Engineer: The target is a bis(5'-nucleosyl)-tetraphosphatase from Traorella, with this sequence: MEKSCGIILYTNIERKRYYLLIKDERGKIGFPKGHIEKNETELECALRETWEETSIMPDINSKFYKQIQYRLPNGSIKHVVYYLGYFEKQVPTHQQGYEHFEYLLLTYQEAIRALTHDNTKKILLDAESYLNQGWHYSF

The starting design is a nanobody, numbered sequentially along its chain rather than by an antibody scheme: QVQLQESGGGLVQAGGSLRLSCAVSGISVSETVNYWYRQAPGKQRELVAIIFNKGTERYADSAKGRFTISRDNTKNTVYLQMDNLKPEDTAVYYCNAIIDRDDYWGQGTQVTVSS

Modelled complex:
Amino acid sequence: MEKSCGIILYTNIERKRYYLLIKDERGKIGFPKGHIEKNETELECALRETWEETSIMPDINSKFYKQIQYRLPNGSIKHVVYYLGYFEKQVPTHQQGYEHFEYLLLTYQEAIRALTHDNTKKILLDAESYLNQGWHYSF
Amino acid sequence: QVQLQESGGGLVQAGGSLRLSCAVSGISVSETVNYWYRQAPGKQRELVAIIFNKGTERYADSAKGRFTISRDNTKNTVYLQMDNLKPEDTAVYYCNAIIDRDDYWGQGTQVTVSS
Repeated sequence: MEKSCGIILYTNIERKRYYLLIKDERGKIGFPKGHIEKNETELECALRETWEETSIMPDINSKFYKQIQYRLPNGSIKHVVYYLGYFEKQVPTHQQGYEHFEYLLLTYQEAIRALTHDNTKKILLDAESYLNQGWHYSF
Repeated sequence: QVQLQESGGGLVQAGGSLRLSCAVSGISVSETVNYWYRQAPGKQRELVAIIFNKGTERYADSAKGRFTISRDNTKNTVYLQMDNLKPEDTAVYYCNAIIDRDDYWGQGTQVTVSS
């Protein structure tokens, strides 16, 4: 069984919400994530991988926690855990020695169309719904 | 019942130092990811530093080279050593601890840096 941890990153620009997605060299678009290491908690993994891939230190919403599970071609099960994190005034870039990603800062509608895999689209929908509820403070 | 209590704030002249403490009860800091945040009047809360349960430290650009986050597991306490303080560091400082899917906040301690 393989486990990876990542963060759905968002920011606000002129009162409009944008999500930060990464595009790898194969053209796959998703959230920053990576394999959990020995003696690492899921949150530590998510924060480390996000830093390594984007150089972003986000404010984490610990109450948002979503899992994706799917079968890999070799027959093993992959688990991915996602947290939700806010950032402001940080420019994404990779850390030295890591893959060069293209960074996409997209509205929800743009991001939902851009994401490569349906299971990440579902997680983005969950994040958008969660944030819309949290922004109201019981309006 | 989990409680976090900050202390060590106060009034200090520019160039001075303060050490903030965050005493934690109800959970073990060795199992948490710990943050220090600050919030100046009229501004949004700003992340200052993180210490992971493995001891890895991360700092905001505004804190690098001047502030040090640390943890004493035997006292169940997280610290923020602040050196070479500037008037821009004036804020209420909050500690935060995250374990599992719960986060816990202290009530904050005021730091005022006079020129």

How does it sit on the target?

Analyst: All structures and outcomes here are computed predictions, not measurements. The nanobody lies against a target helix and the loops nearby. On the helix, binder V33 and I98 rest on L43, F52 on E44 and L47, and R58 on W51, while the backbones of binder N53 and K54 hydrogen-bond to E44. Binder L47 and I50 cover target M57, and framework Y37 hydrogen-bonds to target D59. In CDR3, R101 lies against target Y65, D102 forms a salt bridge with target K63, and D103 hydrogen-bonds to target S62.

Engineer: With that design as the baseline, what does R101E in CDR3 do?

Analyst: Predicted binding is much weaker. The arginine lies against target Y65, whereas the glutamate variant has no reliable pose. Arginine's flat, positive tip suits an aromatic ring, and a shorter, negative side chain probably cannot fill that role.

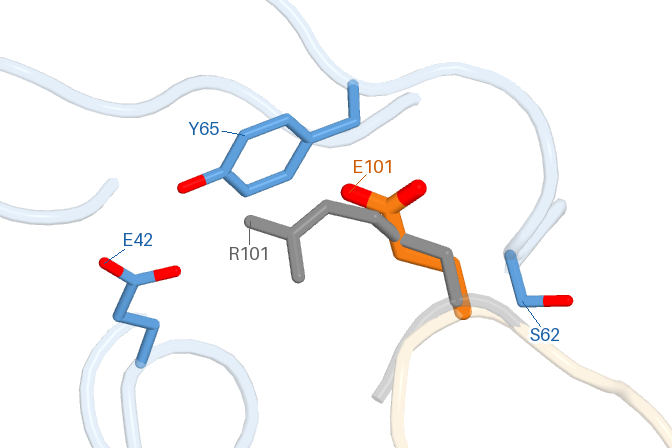
R101E, laid onto the earlier design's pose, is shown with the old side chain in gray, the new one in orange and target E42, S62 and Y65 in blue. In every panel, a dashed line is a polar contact in that particular model; the text goes by what most predictions agree on, which may be fewer bonds.

Engineer: What about E57T in CDR2?

Analyst: Predicted affinity is essentially unchanged. Neither residue makes a lasting contact with the target, which may be why losing the charge matters so little. The baseline stays.

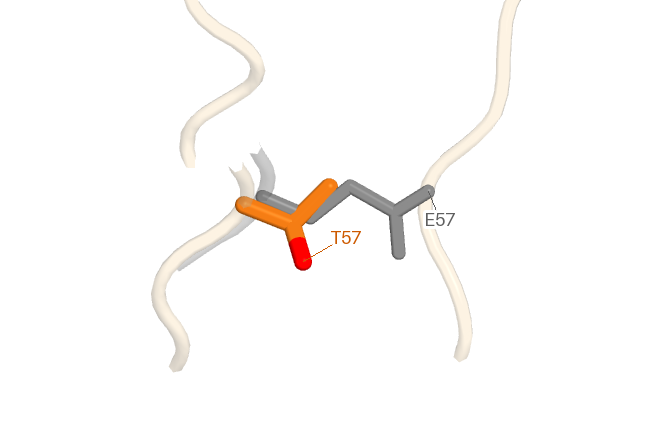
E57T is shown, with no target residue near enough to be drawn.

Engineer: And Y59F, also in CDR2?

Analyst: Predicted binding stays about level. Both rings only graze target M57, so the tyrosine hydroxyl seems to add little. The replacement is not kept.

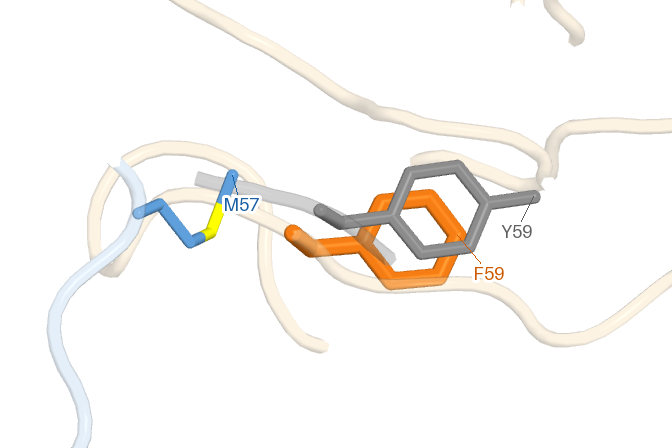
Y59F is shown beside target M57.

Engineer: How does I98T in CDR3 fare?

Analyst: It is predicted to destabilize the complex severely. The isoleucine makes a hydrophobic contact with target L43, and with threonine the nanobody cannot be placed with confidence. Threonine is smaller and more polar, so it likely offers the leucine too little nonpolar surface.

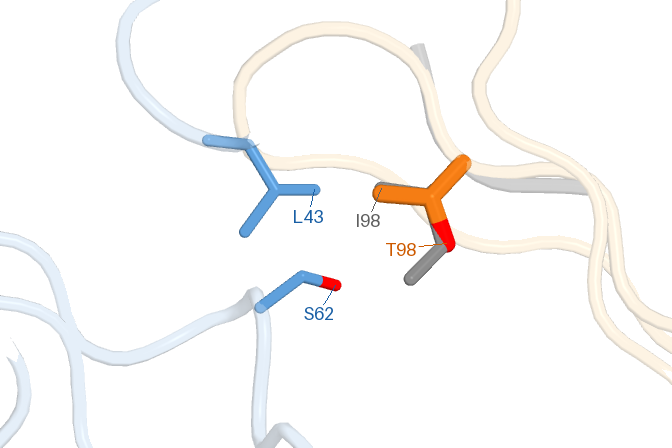
I98T is shown with target L43 and S62.

Engineer: What happens with N53D in CDR2?

Analyst: Predicted affinity falls sharply. The asparagine sits against target E44 and hydrogen-bonds to it through the backbone, but the aspartate variant yields no dependable pose. The shapes are nearly identical, so repulsion between neighboring carboxylates is the likely cause.

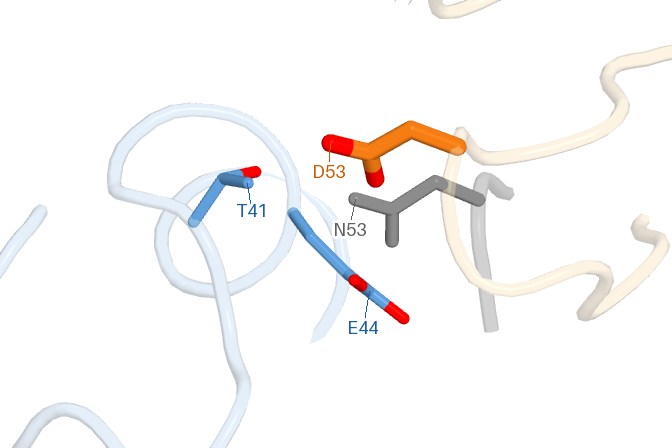
N53D is shown with target T41 and E44.

Engineer: What does I98K do in CDR3?

Analyst: This variant is expected to be a stronger binder. Lysine retains the contact with target L43 and also reaches target I60. Although its tip is charged, its long hydrocarbon stem can lie against nonpolar residues, and the extra reach plausibly explains the gain. I98K joins the baseline.

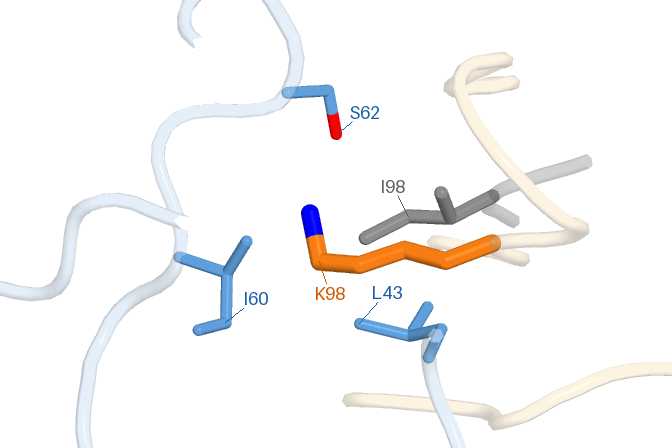
I98K is shown with target L43, I60 and S62.

Engineer: On that baseline, what about D100G in CDR3?

Analyst: Predicted affinity hardly moves. The aspartate only brushes target T41, E42, L43 and Y83, and glycine brushes target S62 and Y83. The side chain appears to contribute little in this design, and the baseline keeps D100.

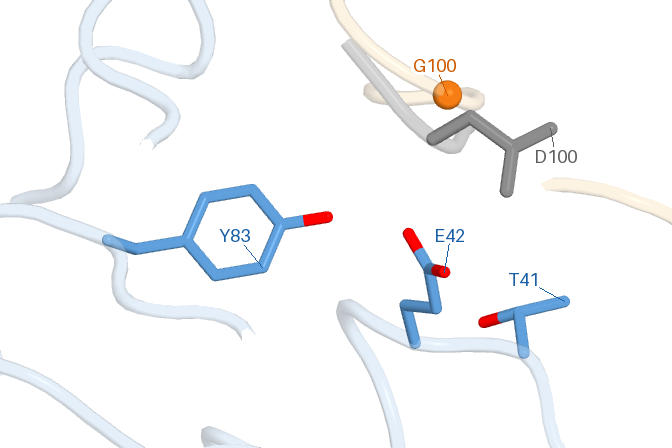
D100G is shown with target T41, E42 and Y83.

Engineer: And R101M, next to it?

Analyst: Predicted affinity is far lower. Arginine rests on target Y65, while methionine leaves the pose uncertain. Methionine is long and neutral, so the earlier glutamate result is hard to blame on negative charge alone. Both suggest that the position needs arginine's positive charge, its flat tip, or both.

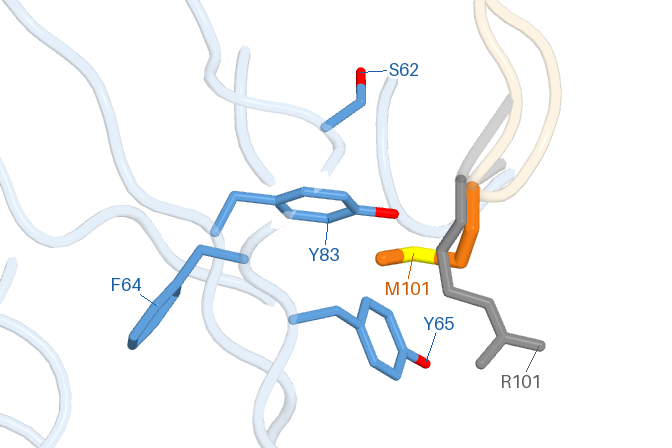
R101M, laid onto the earlier design's pose, is shown with target S62, F64, Y65 and Y83.

Engineer: What is the result of R58I in CDR2?

Analyst: Predicted binding is weaker. In the baseline, arginine lies against target W51 and M57. Isoleucine touches both too, but elsewhere binder V33 loses its contact with target L43. The branched side chain may seat the nanobody differently, and it cannot offer the tryptophan ring a positive charge.

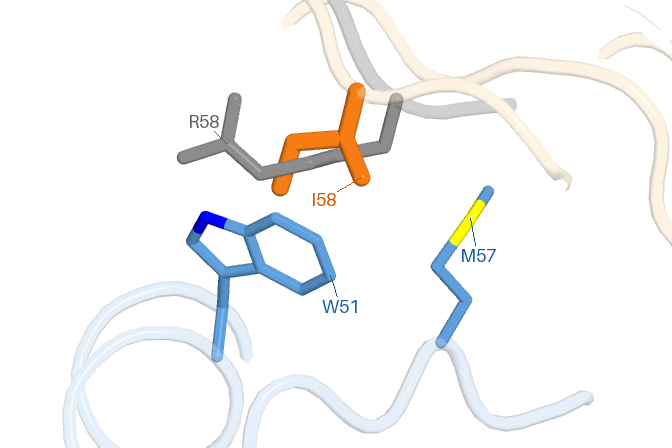
R58I is shown with target W51 and M57.

Engineer: How about R58N?

Analyst: Predicted affinity falls. Asparagine keeps the contact with target M57 but gives up target W51. It is probably too short to span both as arginine does.

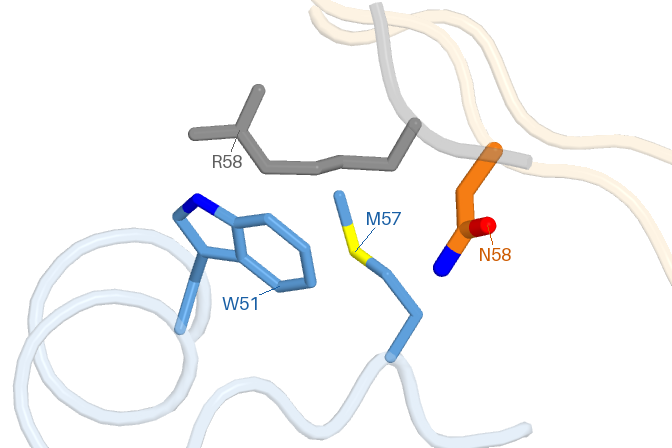
R58N is shown with target W51 and M57.

Engineer: And R58S?

Analyst: The variant is expected to be a much weaker binder. Where arginine covers target W51 and M57, serine gives no trustworthy pose to inspect. The smallest replacement fares worst, which suggests that this patch needs a sizable side chain. R58 stays.

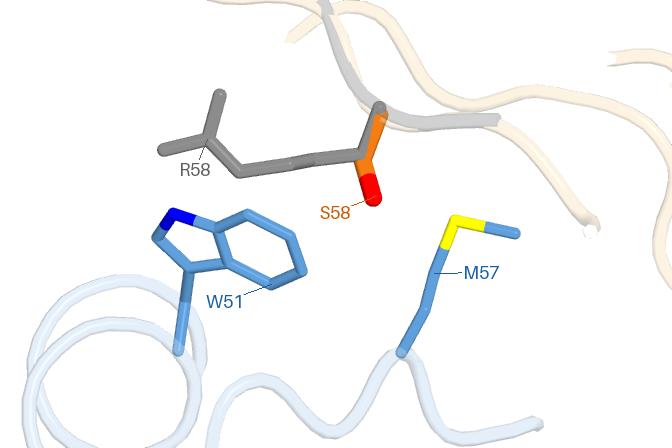
R58S, laid onto the earlier design's pose, is shown with target W51 and M57.

Engineer: What does K54D in CDR2 do?

Analyst: It is predicted to destabilize the complex. In this baseline the lysine only skims target N39 and E44, and aspartate skims just E44. Such light contacts explain little, but charge acts at a distance, and turning positive to negative near a glutamate is plausibly unfavorable.

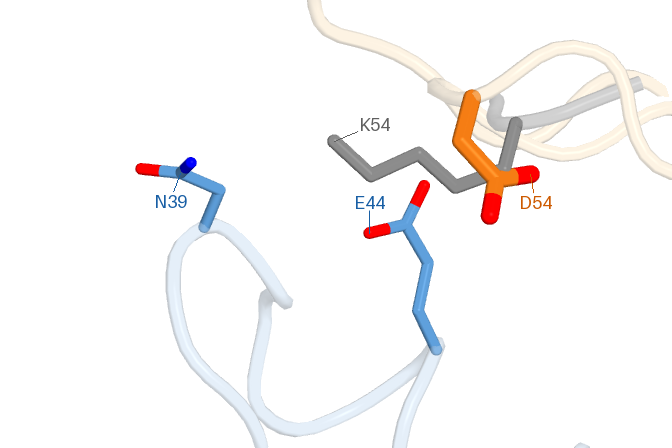
K54D is shown with target N39 and E44.

Engineer: What about N53R, its neighbor?

Analyst: Predicted affinity rises. Asparagine touches and hydrogen-bonds to target E44. Arginine stays against E44, with a hydrogen bond from its own backbone, and adds a salt bridge to it. It also lies on target T41 and hydrogen-bonds to the backbone of target N39. Farther away, framework Q44 gains a hydrogen bond to target Y86. A long, positive side chain seems to complement this acidic spot, consistent with the aspartate result. N53R enters the baseline alongside I98K.

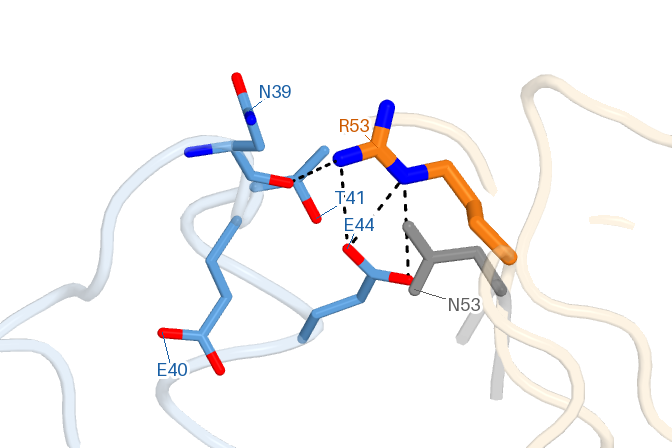
N53R is shown with target N39, E40, T41 and E44.

Engineer: From there, how does R53L fare?

Analyst: Predicted binding is weaker. Leucine still sits against target E44 and keeps the backbone hydrogen bond, but the salt bridge and the contacts with target N39 and T41 disappear. Framework Y94 picks up target F139, apparently without making up the loss. Arginine's charge and reach seem to matter more than bulk alone, and R53 stays.

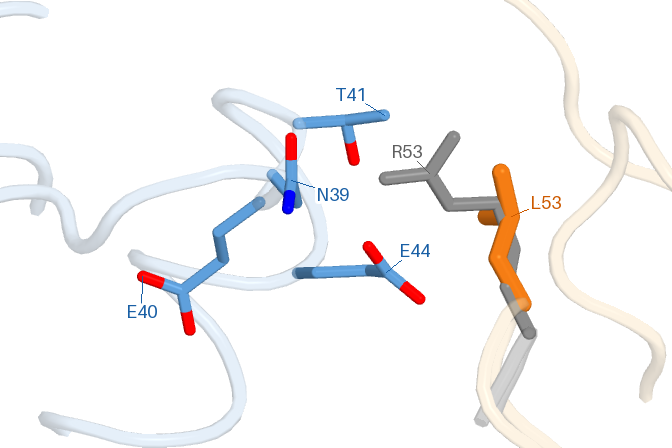
R53L is shown with target N39, E40, T41 and E44.

Engineer: What happens with I99T in CDR3?

Analyst: It is predicted to stabilize the complex. Isoleucine has no persistent target contact, whereas the threonine hydrogen-bonds through its backbone to target S62. Binder D100 also moves against target E42 and hydrogen-bonds to its backbone, although this brings like charges close. Since the new bond at position 99 uses the main chain, the benefit may come from how the loop settles. I99T is carried into the baseline.

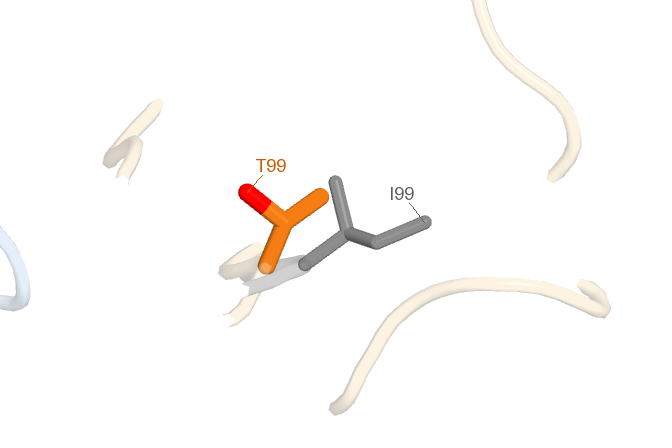
I99T is shown, with no target residue close enough to appear.

Engineer: And K98N in the same loop?

Analyst: Predicted affinity is much lower. Lysine lies against target L43 and I60 and by now also hydrogen-bonds to the I60 backbone. Asparagine keeps L43 but loses I60, and hydrogen bonds to target S62, from both N98 and binder D103, do not appear to compensate. As with threonine, a short polar side chain seems to lack the necessary reach and nonpolar surface. K98 stays.

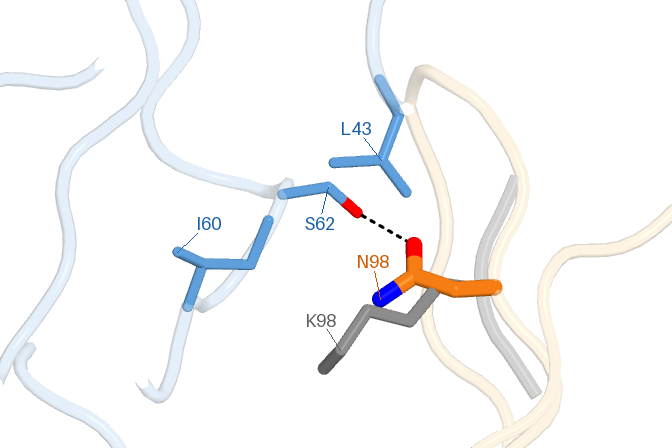
K98N is shown with target L43, I60 and S62.

Engineer: Which design comes out best overall?

Analyst: The one carrying N53R+I98K+I99T. Its predicted binding is far stronger than that of the starting design, and its interface is modelled with confidence. Its sequence is: QVQLQESGGGLVQAGGSLRLSCAVSGISVSETVNYWYRQAPGKQRELVAIIFRKGTERYADSAKGRFTISRDNTKNTVYLQMDNLKPEDTAVYYCNAKTDRDDYWGQGTQVTVSS

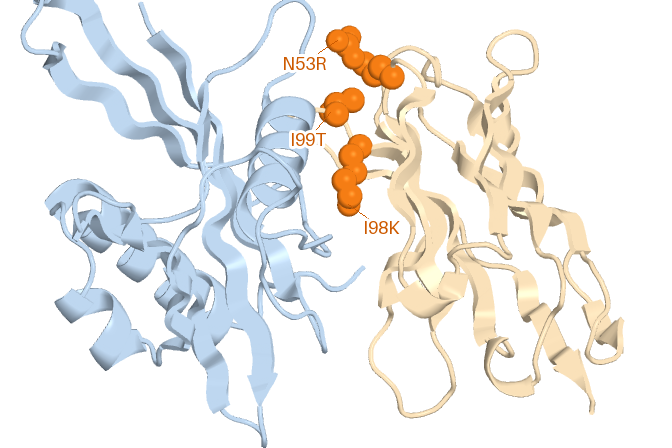
The whole final complex is shown with the target in pale blue, the binder in pale orange and the side chains that differ from the start as orange spheres.

Engineer: So what does this target want from a binder?

Analyst: The predictions favor long, positively charged side chains at several binder positions, each in a different setting. R53 pairs with target E44 and reaches the N39 backbone. K98 lies along target L43 and I60 and bonds to the I60 backbone. R58 and R101 rest on the target's aromatic W51 and Y65. Threonine is preferred to isoleucine at binder position 99, possibly because it helps CDR3 settle against target S62 and E42.

Around these, binder V33, L47, I50 and F52 cover target L43, E44, L47 and M57. In the framework, Y37 and R45 engage target D59, Q44 bonds to target Y86, and R45, Y94 and W105 meet the target's C-terminal tail. No step replaces these residues, so their importance is inferred from the structure alone.

The predictions argue against acidic residues at binder positions 53 and 54, short polar ones at 58 and 98, and glutamate or methionine at 101. Nonpolar bulk also falls short of arginine at 53 and 58. Binder positions 57, 59 and 100 tolerate the replacements tried, though D100G is assessed only before that residue moves closer to the target.